# Side-chain changes in a minibinder against a DUF1203 domain-containing protein

Target, a DUF1203 domain-containing protein from Pseudomonadota: MTTPSSSLFPIRIVPLADAFLARVRAGADDQGQPVERHVARGGEPLRDCLRRALPGEAILLASYCPFTVAGPYREYGPVFVSASSQPAARLDTLPLDGEQPYLGAGFVLRAYSVDERIVDAKLSSPKAAETDLQAFLARDQVAFVLVRFAAYGCFALRVARRWK

Starting binder, 82 residues: NEEKLWLLERQSRVIMRMMGKLARKMQEFLRFLEKHKGDLKENEFEVTKYKETIAEIAEEIAYALEDFAENAEEYVQDLMAQ

Backbone model:
Amino acid sequence: MTTPSSSLFPIRIVPLADAFLARVRAGADDQGQPVERHVARGGEPLRDCLRRALPGEAILLASYCPFTVAGPYREYGPVFVSASSQPAARLDTLPLDGEQPYLGAGFVLRAYSVDERIVDAKLSSPKAAETDLQAFLARDQVAFVLVRFAAYGCFALRVARRWK
Amino acid sequence: NEEKLWLLERQSRVIMRMMGKLARKMQEFLRFLEKHKGDLKENEFEVTKYKETIAEIAEEIAYALEDFAENAEEYVQDLMAQ
Repeated sequence: MTTPSSSLFPIRIVPLADAFLARVRAGADDQGQPVERHVARGGEPLRDCLRRALPGEAILLASYCPFTVAGPYREYGPVFVSASSQPAARLDTLPLDGEQPYLGAGFVLRAYSVDERIVDAKLSSPKAAETDLQAFLARDQVAFVLVRFAAYGCFALRVARRWK
Repeated sequence: NEEKLWLLERQSRVIMRMMGKLARKMQEFLRFLEKHKGDLKENEFEVTKYKETIAEIAEEIAYALEDFAENAEEYVQDLMAQ
């Protein structure tokens, strides 16, 4: 098998599933438990919008599982989403810009195989993020990358490759 | 042209792995339904989760197939232009 001439794949930012958002907004999370309703203090990362919440926004706190396979790498974790019924944001570029960027100064990249096992991981930054993601997604065994907030370790967003 | 063929071969292998994952999840769901024939109402949340998960995996495969079909068309057009 020959290695291609070097090329970095464009990335795809994978939005939260519509079914998950609908269920959470109806009051149940990925564990079948009640969702918490909050008024935002400001700065909470909204995983549907891929931005930070403004003070006073109605937001939901729910358990989210980004995995589909049982096993030692499966985990549940907290996510904030907007209480408003609207589709998840679809971004072409990583949410790194603005006064209060969704991804902060440092965050974790975890690369996963198709069978949802960790292949590799790295601390990354706004300047390095696209290069680091493209390097992971160039590897055949990597199917997707989860971006996680550095301090609390919670799910931030999911990235897959585009083959174009 | 060798690079485009290599890309298509790589894409096909990834799609095959994704299809295997879908098939395993579908089989898991069927075993769950058989186990819980008599108490599906009590397991309604899990039934819903299985259906949602299967749909999510299928959607990812559909995206990958669309990319494959487009890349294959470009490759065929390149070959015909030689």

Two binder helices lie across a site made largely of target loops. It offers nonpolar surface at F9, V114 and W163, acidic groups at D30, D115, E116 and D140, and basic groups at R12, R23 and K164. All structures and binding effects described here are computed, not measured. Each variant is made from, and compared with, the best design so far, called the incumbent.

## 1. K21->R

Binder K21, in helix 1, hydrogen-bonds to target T68 and the V114 backbone, rests against V114 and forms a salt bridge with E116. Arginine here is predicted to be unfavorable for binding, so the incumbent stays. The variant cannot be placed reliably on the target. Since the charge is conserved, the broader guanidinium group may fit poorly among these partners.

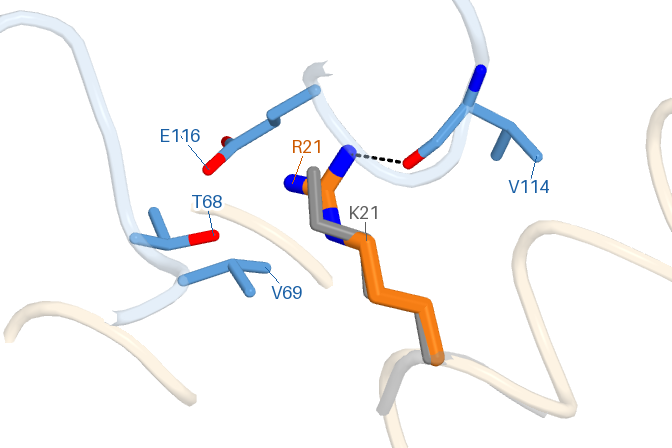
K21->R near target T68, V114 and E116, with the old side chain gray, the new one orange and target residues blue. The close-ups each come from a single predicted structure, whose polar contacts are dashed; some don't hold up in repeat predictions, and the text doesn't count them.

## 2. E60->Q

In helix 2, binder E60 pairs with target R12. The E60->Q variant shows essentially unchanged predicted binding and is not kept. The neutral amide loses the salt bridge and only grazes target R158, suggesting that the pair contributes little.

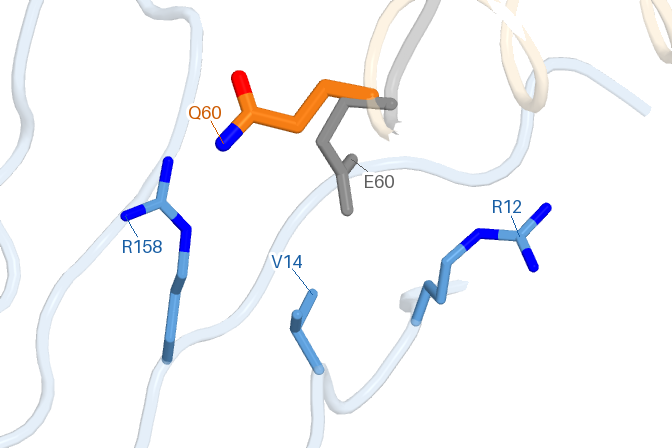
E60->Q with target R12, V14 and R158.

## 3. R24->Q

Binder R24, in helix 1, forms a salt bridge with target D115. With glutamine, computed affinity is similar to that of the incumbent, which stands. Q24 finds no lasting partner. Salt bridges often repay little more than the cost of desolvating their charges, as may be the case here.

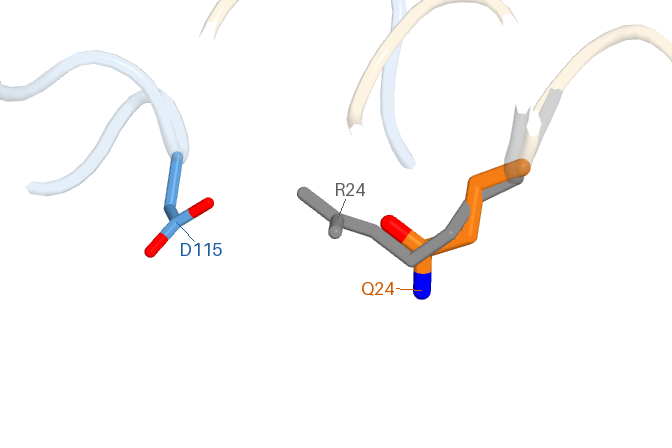
R24->Q beside target D115.

## 4. F45->T

Binder F45, in helix 2, lies against target loop residues D30, Q31 and G32. Should the binder carry F45->T, its affinity is expected to fall, and phenylalanine stays. No dependable bound arrangement emerges. Small, branched threonine probably cannot cover the loop as a flat ring does.

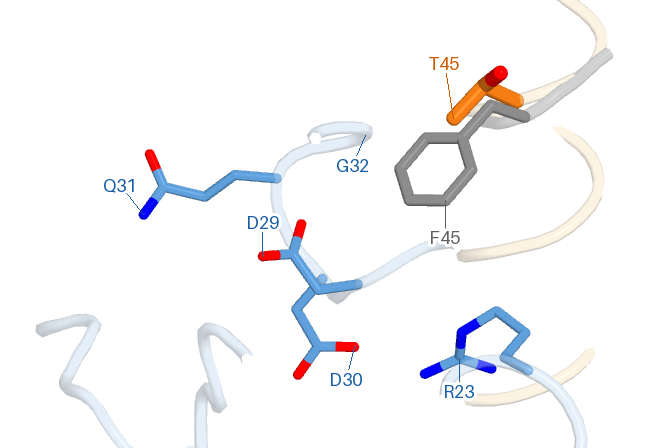
F45->T with target R23 and D29 through G32.

## 5. E52->M

Binder E52, in helix 2, touches target A19 and forms a salt bridge with R23. E52->M is predicted to make the binder bind worse and is set aside. The modelled complex is uncertain, but nonpolar contact from methionine seems a poor substitute for the charge pair.

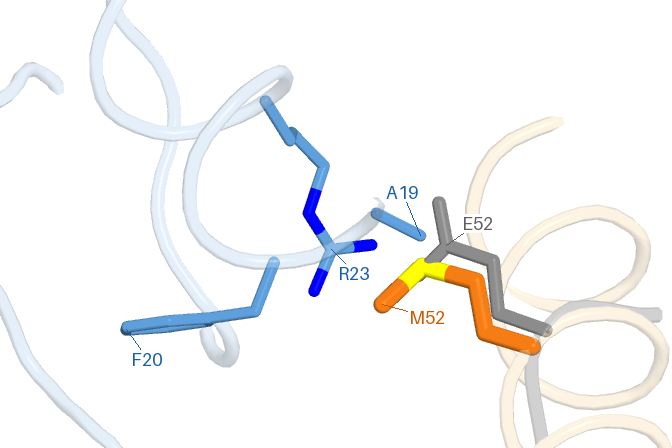
E52->M with target A19, F20 and R23.

## 6. E52->K

This change reverses the charge of the same glutamate beside target A19 and R23. The variant's modelled grip is looser than the incumbent's, so E52 remains. Again, no trustworthy placement is found. Lysine may repel target R23, although loss of the carboxylate would explain both results at this position.

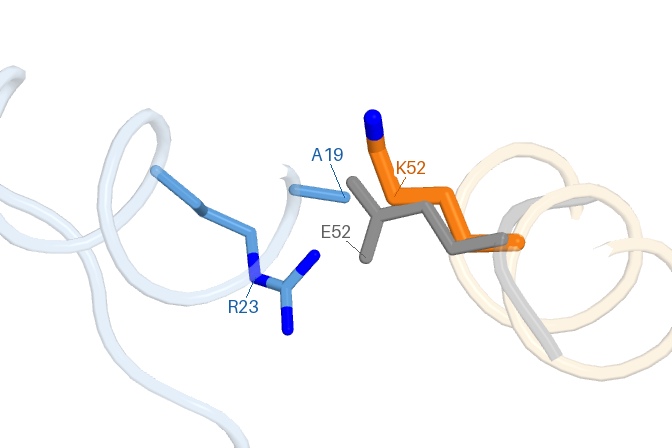
E52->K with target A19 and R23.

## 7. E3->K

Binder E3, early in helix 1, only brushes target S5. The computed effect of E3->K is neutral, and the change is not carried forward. K3 makes no persistent contact, while binder K25 settles against target T68 and binder W6 leaves target P4. The position seems too peripheral for its charge to matter.

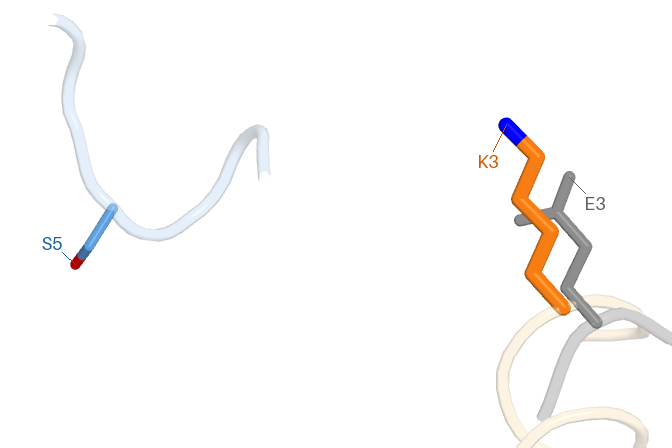
E3->K beside target S5.

## 8. V14->F

Binder V14, in helix 1, touches target W163. The V14->F variant shows improved predicted binding and becomes the incumbent. F14 reaches target V114 and A143 as well as W163. Binder M18 also meets V114, and binder D67 pairs with target R162. The larger ring probably fills nonpolar space that valine leaves open.

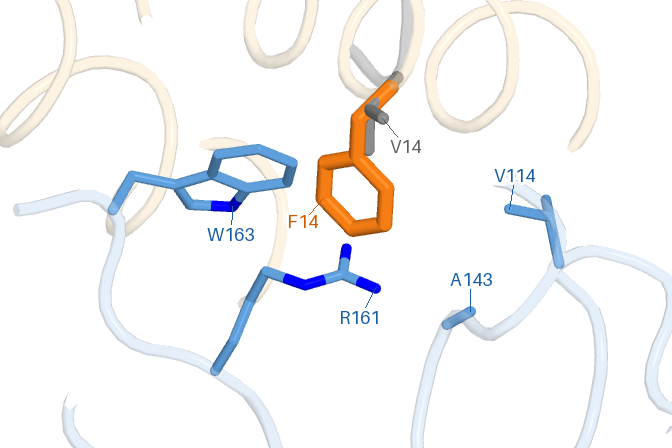
V14->F with target V114, A143, R161 and W163.

## 9. R10->Y

Binder R10, in helix 1, contacts target F9, D140 and W163, forms a salt bridge with D140 and hydrogen-bonds to the A138 backbone, close to the like charge of R161. With tyrosine, predicted affinity is lower, and the incumbent stands.

Y10 keeps the packing and hydrogen-bonds to target R161 and the backbone of A138, R139 and D140. Binder R17 takes over the D140 salt bridge, but binder D67 loses its bonds to target R162 and W163. Those losses, or the missing charge at position 10, may outweigh the new hydrogen bonds.

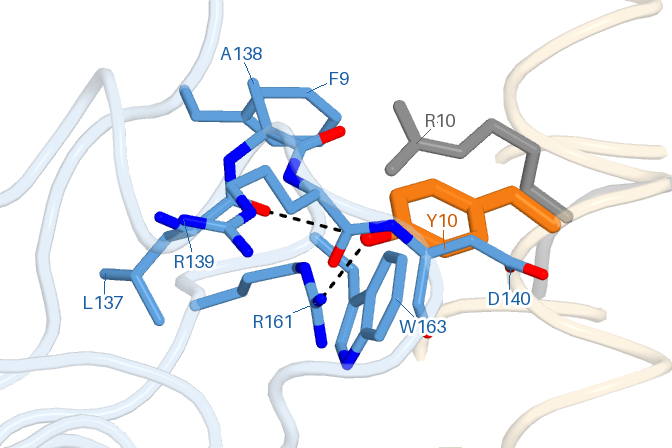
R10->Y with target F9, A138, R139, D140, R161 and W163.

## 10. Y63->F

Binder Y63, in helix 2, leans on target R12. Should the binder carry Y63->F, its affinity is expected to hold about steady, and tyrosine is retained. F63 keeps the same contact, so the hydroxyl appears dispensable in this incumbent.

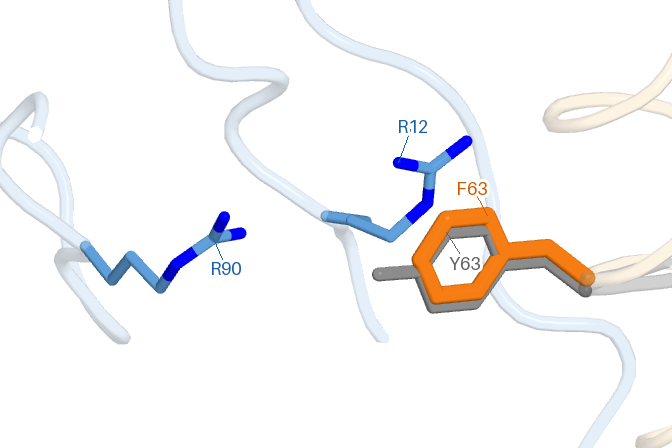
Y63->F with target R12 and R90.

## 11. W6->E

In the incumbent, W6 of helix 1 makes only glancing contact with target S7. W6->E is predicted to make the binder bind better, and it is carried forward alongside F14. E6 has no stable target partner, although binder E66 gains a salt bridge with target R162. The local contacts do not explain the improvement.

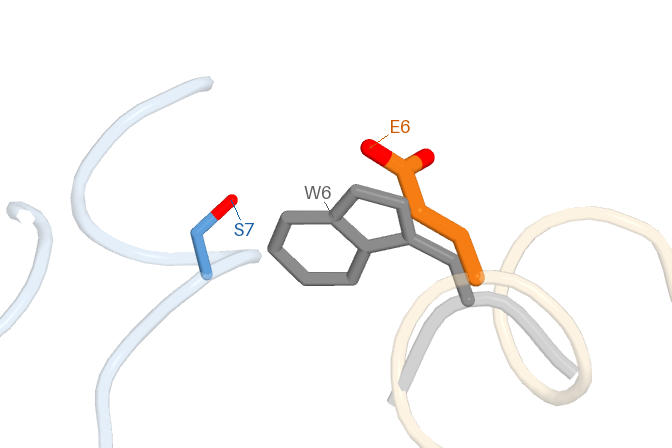
W6->E beside target S7.

## 12. L7->F

Binder L7, in helix 1, rests against target W163. The L7->F variant's computed grip is looser than before, so leucine stays. F7 touches target F9 as well as W163, but among other shifts, binder R10 loses packing against target D140, and binder Y63 against target R12 and R162. Accommodating the ring may displace other parts of the interface.

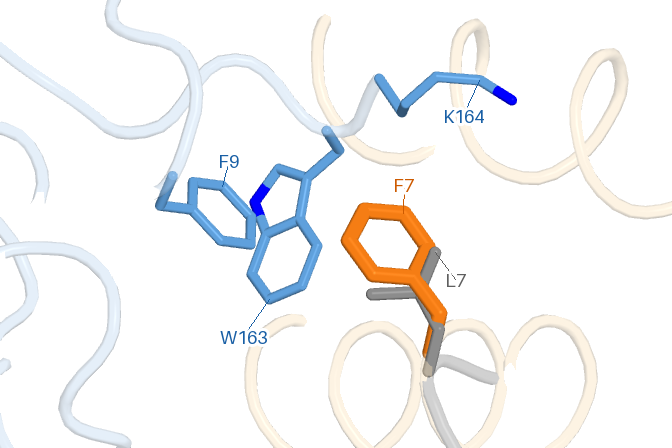
L7->F with target F9, W163 and K164.

## 13. L7->Y

Tyrosine now replaces the same leucine beside target W163. The predicted effect is strongly unfavorable, and the incumbent remains. Y7 contacts target F9 and W163 and hydrogen-bonds to the backbone of R162 and W163. However, binder R10 again loses packing against target D140, and binder Y63 and E66 lose contacts with target R162. Both aromatic rings may be too bulky here, with the hydroxyl perhaps imposing a further constraint.

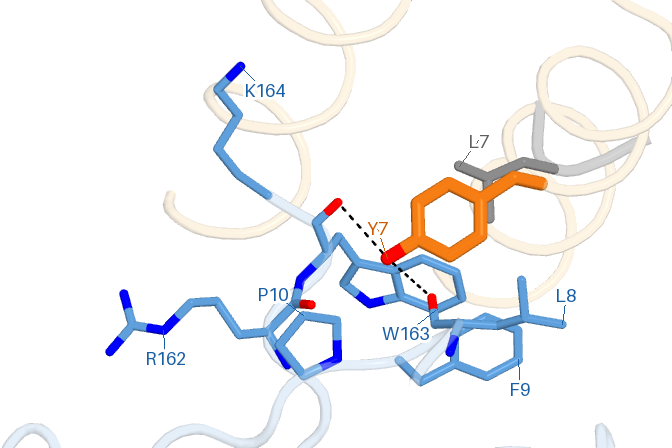
L7->Y with target F9, R162, W163 and K164.

## 14. F14->M

Binder F14 spans target V114, A143 and W163. With methionine, modelled affinity is lower, and F14 is kept. M14 reaches V114 and A143 but misses W163, whereas valine reaches only W163. Phenylalanine's advantage probably lies in joining both sides of this patch.

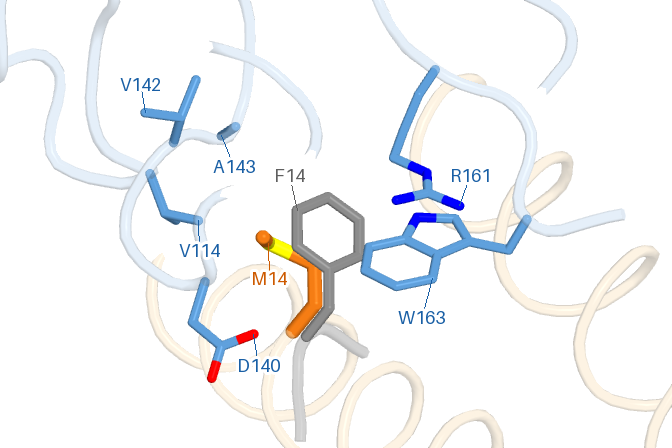
F14->M with target V114, V142, A143 and W163.

## 15. A64->D

Binder A64, in helix 2, has no sustained contact with the target. Should the binder carry A64->D, its affinity is predicted to rise, and this variant becomes the incumbent. D64 merely skims target W163. Elsewhere, binder K21 regains its hydrogen bond to target T68 and binder F45 meets target R23, while the losses include the salt bridge between binder E66 and target R162. The binder may sit differently, but these mixed shifts give no clear explanation.

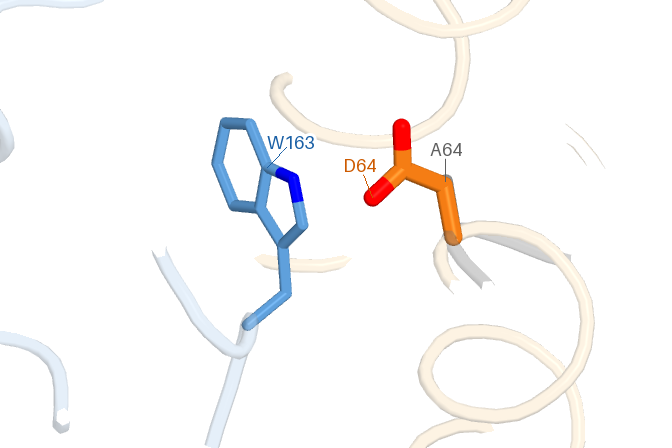
A64->D beside target W163.

## The final design and what the target favors

The best design combines W6->E, V14->F and A64->D. It is predicted to bind far better than the start, and its interface is modelled with confidence.

Final binder: NEEKLELLERQSRFIMRMMGKLARKMQEFLRFLEKHKGDLKENEFEVTKYKETIAEIAEEIAYDLEDFAENAEEYVQDLMAQ

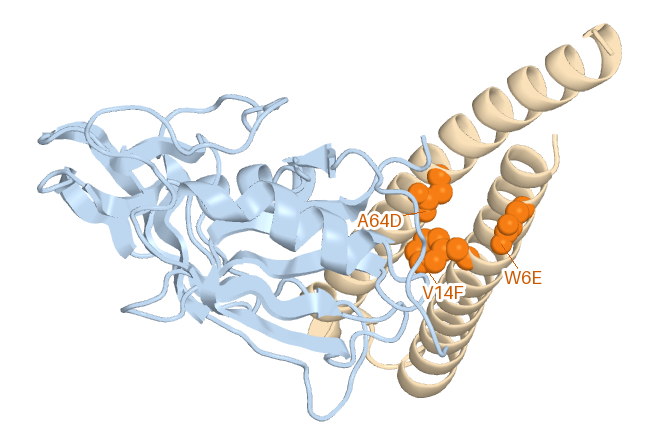
The final complex, with the target pale blue, the binder pale orange and the side chains that differ from the start as orange spheres.

On binder helix 1, the predictions favor phenylalanine at 14 to span target V114, A143 and W163, with leucine at 7 beside W163. They prefer arginine at 10 near target D140, and lysine at 21 among target T68, V114 and E116. On helix 2, they favor an aromatic ring at 45 over the target's D30 to G32 loop, and glutamate at 52 opposite target R23. Acidic residues at binder positions 6 and 64 are also favored, despite little direct contact, while positions 3, 24, 60 and 63 tolerate the changes tried.

The predictions argue against aromatic bulk at binder position 7, especially tyrosine, and against tyrosine at 10, valine or methionine at 14, arginine at 21, threonine at 45, and removing or reversing the charge at 52.